The target is a DUF4878 domain-containing protein from an unclassified Gemmatimonadota bacterium.

Target sequence: MKRRLAMMLLLLAGSAACSKNPGPGGPEPQSMNESLTQFLAAVKANDQKHMGELWGTERGPAANSMNRDALRQRLAVIQKYLDHTGYRVIEGPLLVPGRDELRTYRVELQRDKCNQVQPIDVVRTHSGGWLVYDVHLEAAGSPGRCPPTAQTTGTPP

Starting nanobody, numbered sequentially along the chain: QVQLQESGGGLVQAGGSLRLSCAASGSIFRIFYMGWYRQAPGKEREQVAGITNAGITTYADSVKGRFTISRDNDTVYLQMNSLKPEDTAVYYCAATKRARLYLSEDDYYWGQGTQVTVSS

The two are predicted to dock like this:
């Protein structure tokens, strides 16, 4: 089973340009929490350009390496699946065994009819910042539909 | 293992229409995303259109309004109208069971491709 990061093209320029320049809050968030919160805010605002600057790998944001039309298509899907009215971090950042550069959050996404607990991974970049890495869309359920088990997120009617 | 079989390619005059089909077989439960990519000679493969298991569709800007993707269970269709010579390419069906944050072509199952040629 080949579960490789597809973005081998990302390596072209990023490594050499990724000096430790902790400049004044460039496009990369400087903390794990900021990467998560800025990404989820961009999702809520349907700001796909900003989403593409906050989503990436250790080599940098997807906006710097992925084909622009392909990126837009993927961000549109991510936005539809992760759209929310609010959210709450219920756990994390957690270590990911075998991947020191990754952390996982469990985030409760609040949606009109039901809430969804969503795992979201963030990654430390080579330049020292943090980006959202894996949003695990297979766990997000169907947009606009509540899974039968998730409909009872509160105790009583 | 998923196998994808494209059909419907061919030669057509500019302004014409074609309908591509892609049938998935094998271990096809839990396919999350199916789509169409194309590659013209000397160009990189590009994502043309896609559809998720929840019916969410996406399109490249170059085909929006002219192409329509649809899905019926394990078969995906691409209706291509108002075809232009620049739509000439090999069209590939692609599928994945997962929507990873960074999807590589290694994460996709790929069909063999079907040639679409649009003559002026």
């Amino acid at each position: 089973m080949k579960r490789r990061l597809a973005m081998m093209l990302l390596l072209l320029a990023g490594s050499a340009a990724c000096s430790k320049n902790p400049g004044p809050g460039g496009p990369e968030p400087q903390s794990m929490n900021e990467s998560l919160t800025q990404f989820l805010a961009a999702v809520k605002a349907n700001d796909q350009k900003h989403m593409g600057e906050l989503w990436g790998t250790e080599r940098g944001p997807a906006a710097n390496s992925m084909n622009r039309d392909a990126l837009r298509q993927r961000l549109a899907v991510i936005q539809k699946y992760l759209d929310h009215t609010g959210y709450r971090v219920i756990e994390g950042p957690l270590l990911v065994p075998g991947r020191d550069e990754l952390r996982t959050y469990r985030v409760e996404l609040q949606r009109d009819k039901c809430n969804q607990v969503q795992p979201i991974d963030v990654v430390r970049t080579h330049s020292g910042g943090w980006l959202v890495y894996d949003v695990h869309l297979e766990a997000a359920g169907s947009p606009g539909r509540c899974p039968p088990t998730a409909q009872t997120t509160g105790t009583p009617p | 293992q998923v196998q994808l079989q494209e059909s419907g390619g061919g030669l057509v005059q500019a302004g014409g229409s074609l309908r591509l089909s892609c049938a998935a077989s094998g271990s096809i439960f839990r396919i999350f995303y199916m789509g169409w990519y194309r590659q013209a000679p000397g160009k990189e493969r590009e994502q043309v259109a896609g559809i998720t298991n929840a019916g969410i569709t996406t399109y490249a800007d170059s085909v929006k309004g002219r192409f329509t993707i649809s899905r019926d269970n394990d078969t995906v269709y691409l209706q291509m109208n108002s075809l232009k010579p620049e739509d000439t390419a090999v069209y590939y069906c692609a599928a994945t069971k997962r929507a990873r944050l960074y999807l590589s072509e290694d994460d996709y199952y790929w069909g063999q491709g079907t040639q679409v040629t649009v003559s002026s």

All structures and effects described here were computed, not measured, with each predicted complex judged at its binding interface.

The first candidate carried the nanobody mutations Ala54→Met + Arg100→Asp and was a poorer predicted binder than the starting design. In CDR2, Met54 lay against target Tyr81 and Pro143, where alanine had touched Ser142. In CDR3, Arg100 had only grazed target Trp55 and Asp134, and its replacement put a negative charge beside Asp134. Repulsion was a plausible cause, although neither mutation was tested alone.

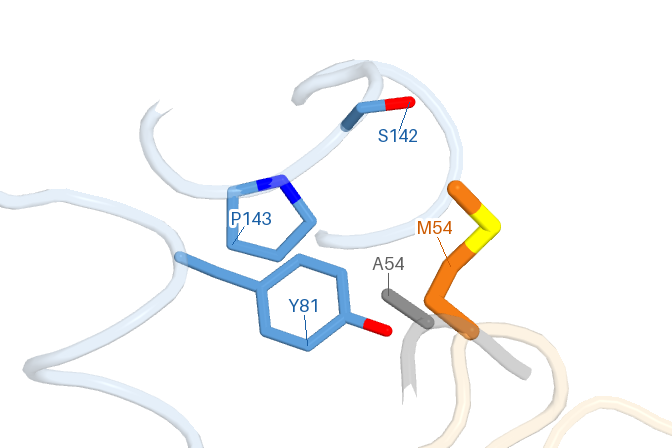
Ala54→Met near target Tyr81, Ser142 and Pro143, with the old side chain in gray, the new one in orange and target residues in blue. Each close-up shows one of several predicted models, with close polar atoms joined by dashes; a bond that most other predictions lack is treated as absent in the text.

Arg98→Glu in CDR3 left predicted affinity about the same. The arginine had only brushed target Glu138, and the glutamate found no lasting partner. Nanobody Asn53 lost its hydrogen bond to target Tyr81 at no evident cost. The starting design remained the current lead.

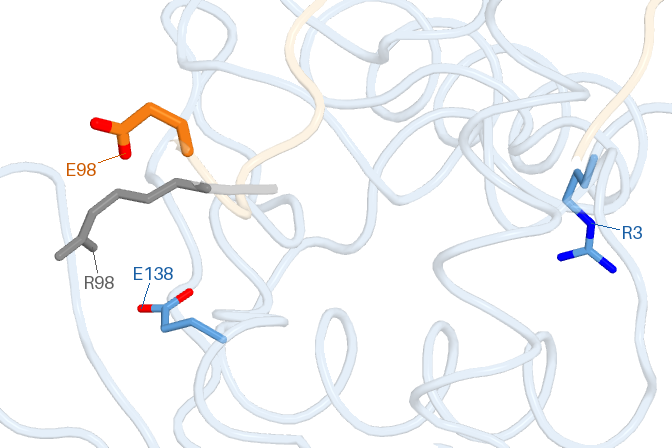
Arg98→Glu, with target Arg3 and Glu138.

Thr52→Phe in CDR2 was predicted to weaken binding. Threonine had nestled against target Val77 and Tyr81 and hydrogen-bonded to the latter, whereas phenylalanine kept only the Val77 contact. The nanobody shifted, and although its Leu101 reached target Ile78, its Gln47 lost a backbone hydrogen bond to target Gln73 and its Ile56 left target Pro143. The site appeared to suit a small polar side chain better than a bulky ring.

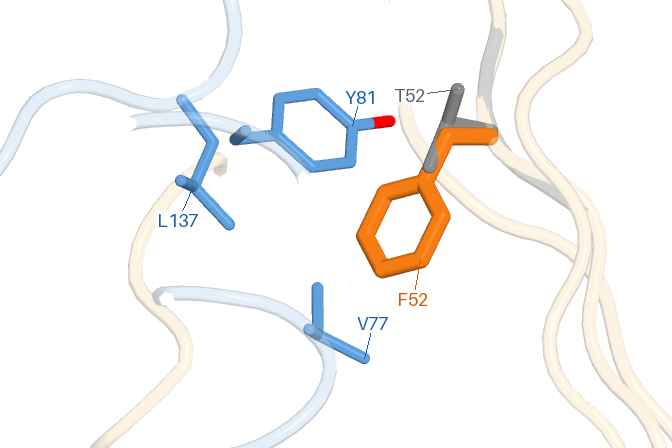
Thr52→Phe, with the old nanobody laid onto the new pose, near target Val77, Tyr81 and Leu137.

With Ile56→Met, also in CDR2, predicted binding was essentially unchanged. Methionine stayed beside target Lys80 but exchanged Tyr81 and Pro143 for the helix residues Ala76 and Val77. CDR3 also traded some contacts for others. Either hydrophobic side chain seemed to serve, and the current lead kept isoleucine.

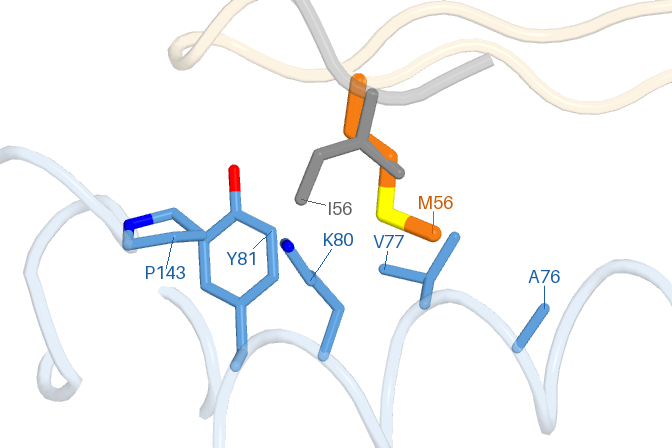
Ile56→Met among target Ala76, Val77, Lys80, Tyr81 and Pro143.

Phe32→Val + Arg98→Glu was predicted to destabilize the complex severely. No reliable binding arrangement emerged, so the new contacts could not be read. Because Arg98→Glu had been neutral alone, suspicion fell on the CDR1 mutation. The nanobody's Phe32 had rested against target Tyr81 and Leu137, and valine was probably too short to span that hydrophobic surface.

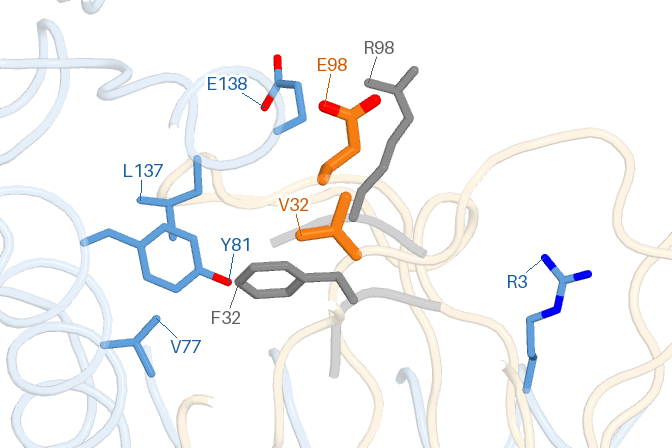
Phe32→Val + Arg98→Glu, with target Val77, Tyr81, Leu137 and Glu138.

Predicted affinity was higher with Tyr59→Ser + Tyr102→Phe, and this candidate became the current lead. CDR2 position 59 made only glancing contact with target Gln73 before and after. In CDR3, Phe102 kept the tyrosine's contacts with target Trp55, Gly56, Thr57, Ala62 and Met66 but gave up a hydrogen bond to the Ala62 backbone. That bond was evidently dispensable, yet the contacts did not explain the gain or show which mutation produced it.

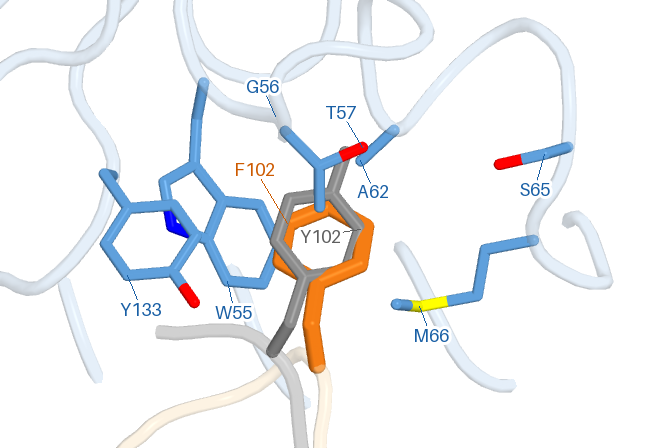
Tyr102→Phe beside target Trp55, Gly56, Thr57, Ala62 and Met66.

Leu103→Phe in CDR3 made a poorer predicted binder than the current lead and was dropped. Leucine had made no persistent contact, while the new ring reached target Trp55, Gly56, Thr57, Ala62 and Met66. This was the very patch occupied by nanobody Phe102, which lost Gly56 and Ala62. The neighboring rings probably competed for one surface, and new contacts between nanobody Ala54 and target Tyr81 did not compensate.

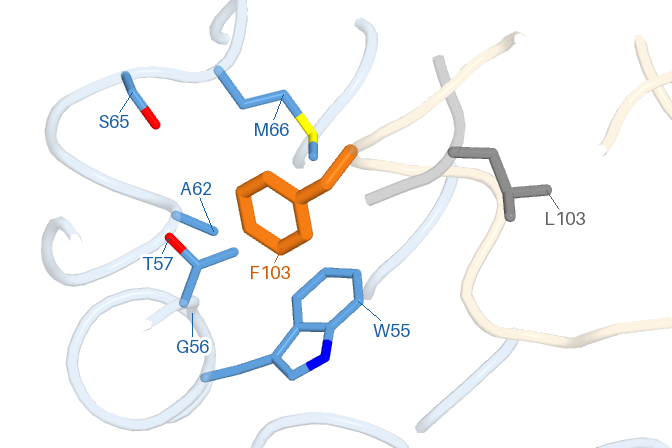
Leu103→Phe beside target Trp55, Gly56, Thr57, Ala62 and Met66.

Ala99→Gly in CDR3 was predicted to strengthen binding and was carried into the current lead. Alanine had leaned on target Leu137, whereas glycine merely skimmed Asp134 and Glu138. The larger change came further along the loop. Nanobody Phe102 left target Gly56, Thr57 and Ala62 to settle against Arg74, with a backbone hydrogen bond to it, and nanobody Leu103 moved onto target Trp55. Glycine allows backbone shapes that other residues resist, which may have let the loop find a better fit.

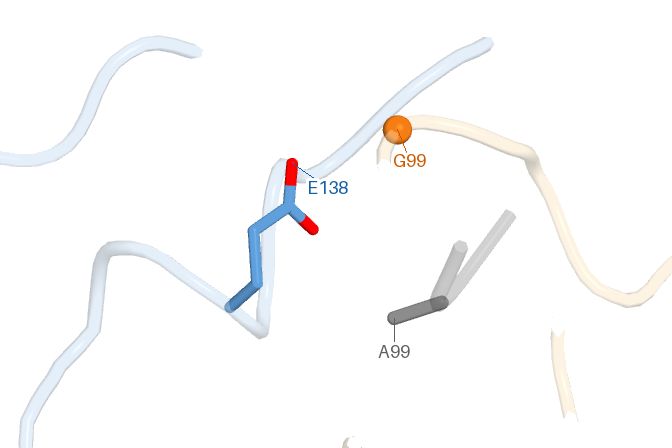
Ala99→Gly, with the old nanobody laid onto the new pose, near target Glu138.

Ala54→Tyr made no appreciable difference to predicted affinity and was not kept. Alanine had touched only target Ser142, while tyrosine spread across Tyr81, Gly141, Ser142 and Pro143. Hydrogen bonds also appeared elsewhere, but nanobody Lys64 came near the like charge of target Arg72. More contact did not amount to a better design.

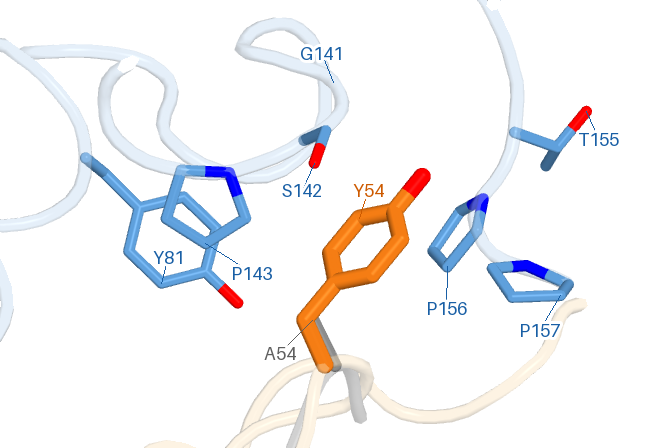
Ala54→Tyr near target Tyr81, Gly141, Ser142 and Pro143.

Asn53→Val in CDR2 was expected neither to help nor to hurt. In the current lead, the asparagine hardly reached target Tyr81, and valine made no consistent contact. There was apparently little to lose here, and asparagine stayed.

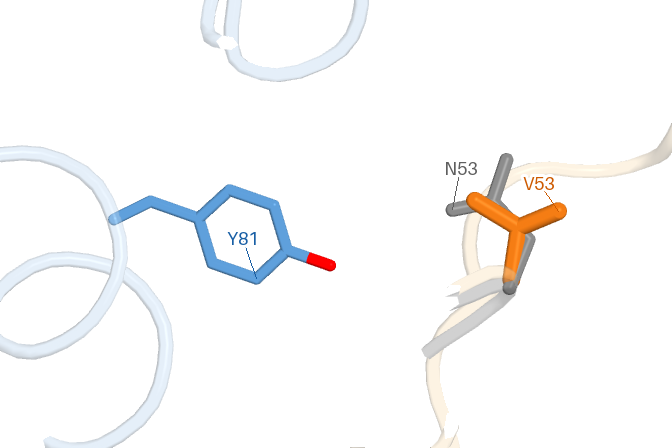
Asn53→Val next to target Tyr81.

Predicted binding also held level with Leu101→Gln in CDR3. Both side chains lay along the target strand residues Tyr133 and Asp134, suggesting that this spot accepted polar and nonpolar residues of similar size. The current lead retained leucine.

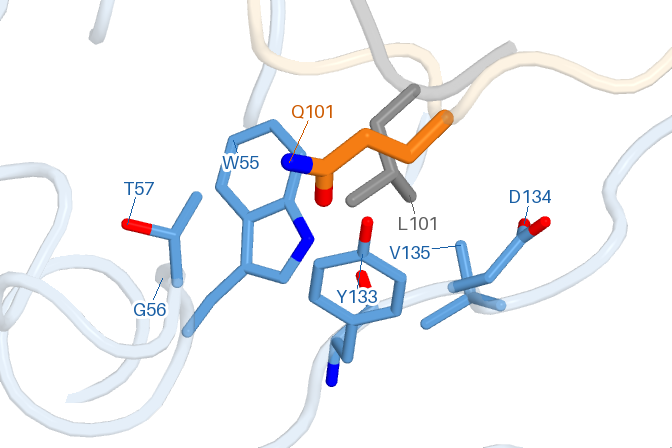
Leu101→Gln beside target Tyr133 and Asp134.

For Phe102→Glu, predicted affinity was far lower. The ring had sat among target Trp55, Arg74, Val77 and Leu137. Glutamate abandoned that largely hydrophobic site for Thr57 and a salt bridge with Arg59, and the nanobody moved. Its Tyr37 lost a hydrogen bond to target Arg74, its Gln47 a backbone hydrogen bond to target Gln73, and its Leu103 the contact with target Trp55. The new charge pair seemed a poor substitute for an aromatic anchor.

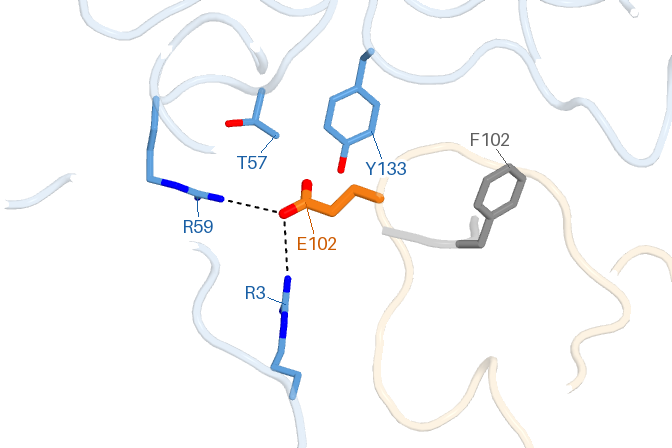
Phe102→Glu, with the old nanobody laid onto the new pose, near target Thr57, Arg59 and Tyr133.

Thr58→Arg in CDR2 was expected to hurt badly, and the candidate yielded no trustworthy model of the complex. Threonine had fitted against target Gln73 and hydrogen-bonded to it. A long, positive side chain may have been hard to accommodate against a helix that also carried Arg72 and Arg74.

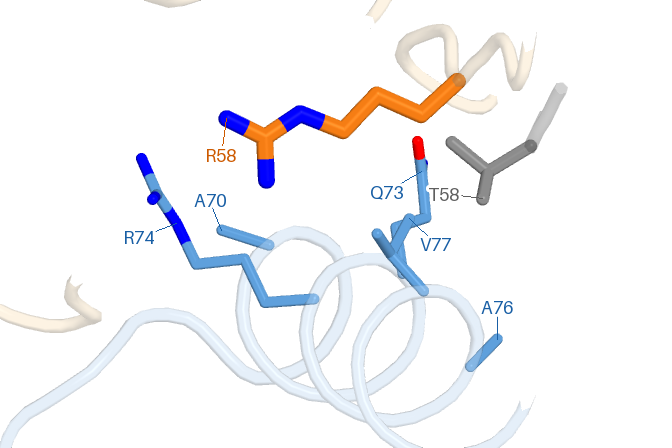
Thr58→Arg near target Ala70, Gln73, Arg74, Ala76 and Val77.

Leu103→Phe, tried again on the lead containing Gly99, was predicted to stabilize the complex and was adopted. Leucine had by now been touching target Trp55, Gly56 and Met66, and phenylalanine covered Trp55, Thr57, Ala62 and Met66. This time nanobody Phe102 lost nothing. Having moved toward target Arg74, it had probably freed the patch for a second ring. A mutation rejected earlier could thus be worth revisiting once its surroundings had changed.

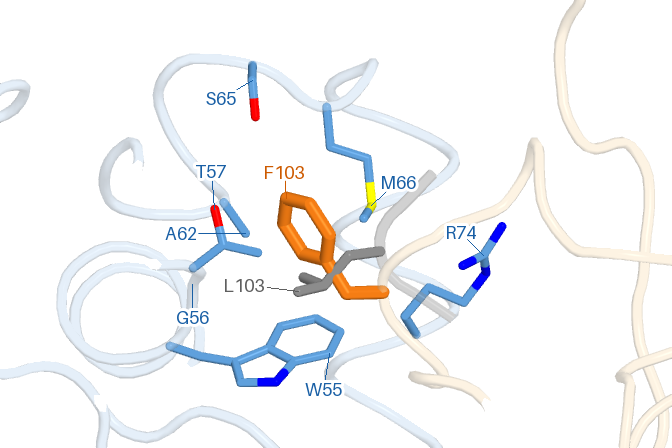
Leu103→Phe among target Trp55, Thr57, Ala62, Met66 and Arg74.

Phe32→Tyr + Gly99→Ser gave a much poorer predicted binder. Phe32 had covered target Val77, Tyr81 and Leu137, but tyrosine touched only Glu138, to which Ser99 also hydrogen-bonded. The nanobody was displaced, its Gln47 losing a hydrogen bond to target Arg74 and its Leu101 leaving target Tyr133 and Asp134 for Trp55. A hydroxyl on the hydrophobic patch, a less flexible CDR3, or both could have been responsible.

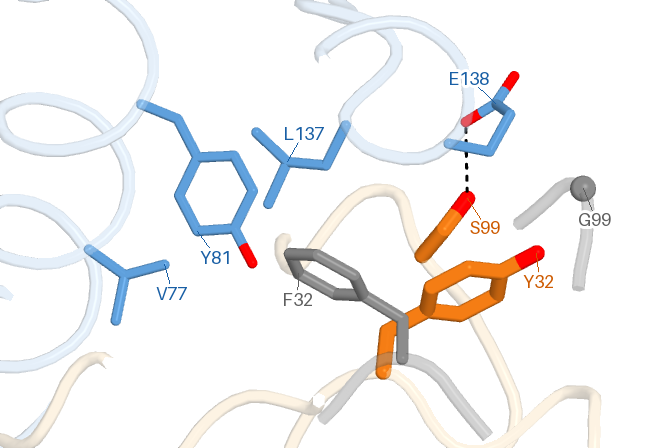
Phe32→Tyr + Gly99→Ser near target Val77, Tyr81, Leu137 and Glu138.

Thr58→Ser + Phe103→Leu lowered predicted affinity, leaving the current lead in place. Serine preserved the contact and hydrogen bond with target Gln73. Leucine kept target Trp55, Thr57 and Met66 but no longer reached Ala62, and nanobody Phe32 and Tyr33 both lost target Val77. Undoing the favorable ring at position 103 likely contributed, though serine's own effect was not isolated.

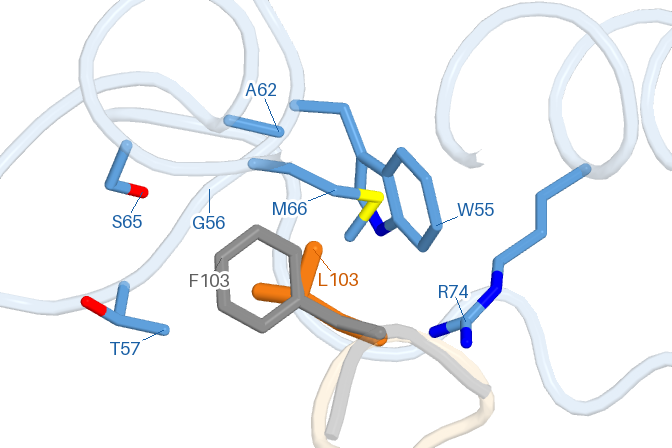
Phe103→Leu among target Trp55, Thr57, Ala62 and Met66.

The best design overall carried Tyr59→Ser + Ala99→Gly + Tyr102→Phe + Leu103→Phe. It was a far better predicted binder than the starting nanobody, with a confidently modelled interface.

Final sequence: QVQLQESGGGLVQAGGSLRLSCAASGSIFRIFYMGWYRQAPGKEREQVAGITNAGITTSADSVKGRFTISRDNDTVYLQMNSLKPEDTAVYYCAATKRGRLFFSEDDYYWGQGTQVTVSS

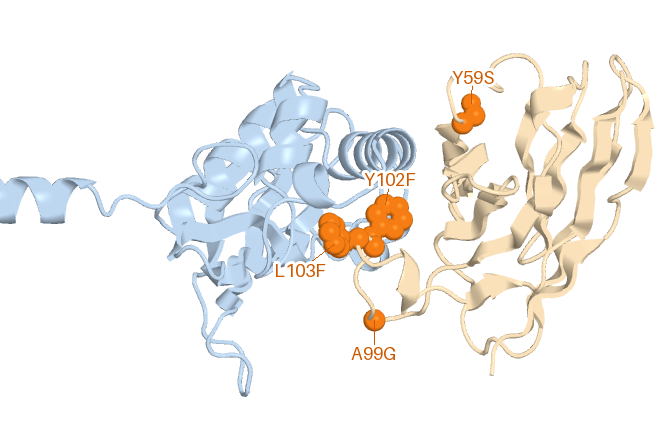
The final complex, with the target in pale blue, the nanobody in pale orange and the side chains that differ from the start as orange spheres.

For this target, the predictions favored phenylalanines on adjoining, largely hydrophobic surfaces. Nanobody Phe32 covered target Val77, Tyr81 and Leu137; Phe102 sat among Trp55, Arg74, Val77, Ile78 and Leu137; and Phe103 covered Trp55, Thr57, Ala62 and Met66. The ring at 103 paid off only with glycine at 99, which appeared to let the CDR3 rings take separate sites.

Around these, the models favored small hydroxyl-bearing residues, with nanobody Thr52 hydrogen-bonding to target Tyr81 and Thr58 to target Gln73. Framework Gln47 engaged target Gln73 and Arg74, while nanobody Tyr37, Glu105 and Tyr108 also converged on Arg74 and nanobody Asp61 paired with target Arg72. Nanobody positions 53, 54, 56, 98 and 101 each tolerated a substitution without predicted gain. The predictions argued against bulk at 52, arginine at 58 and an acid at 102 and, less certainly because these came with other mutations, against replacing Phe32 or placing a negative charge beside target Asp134.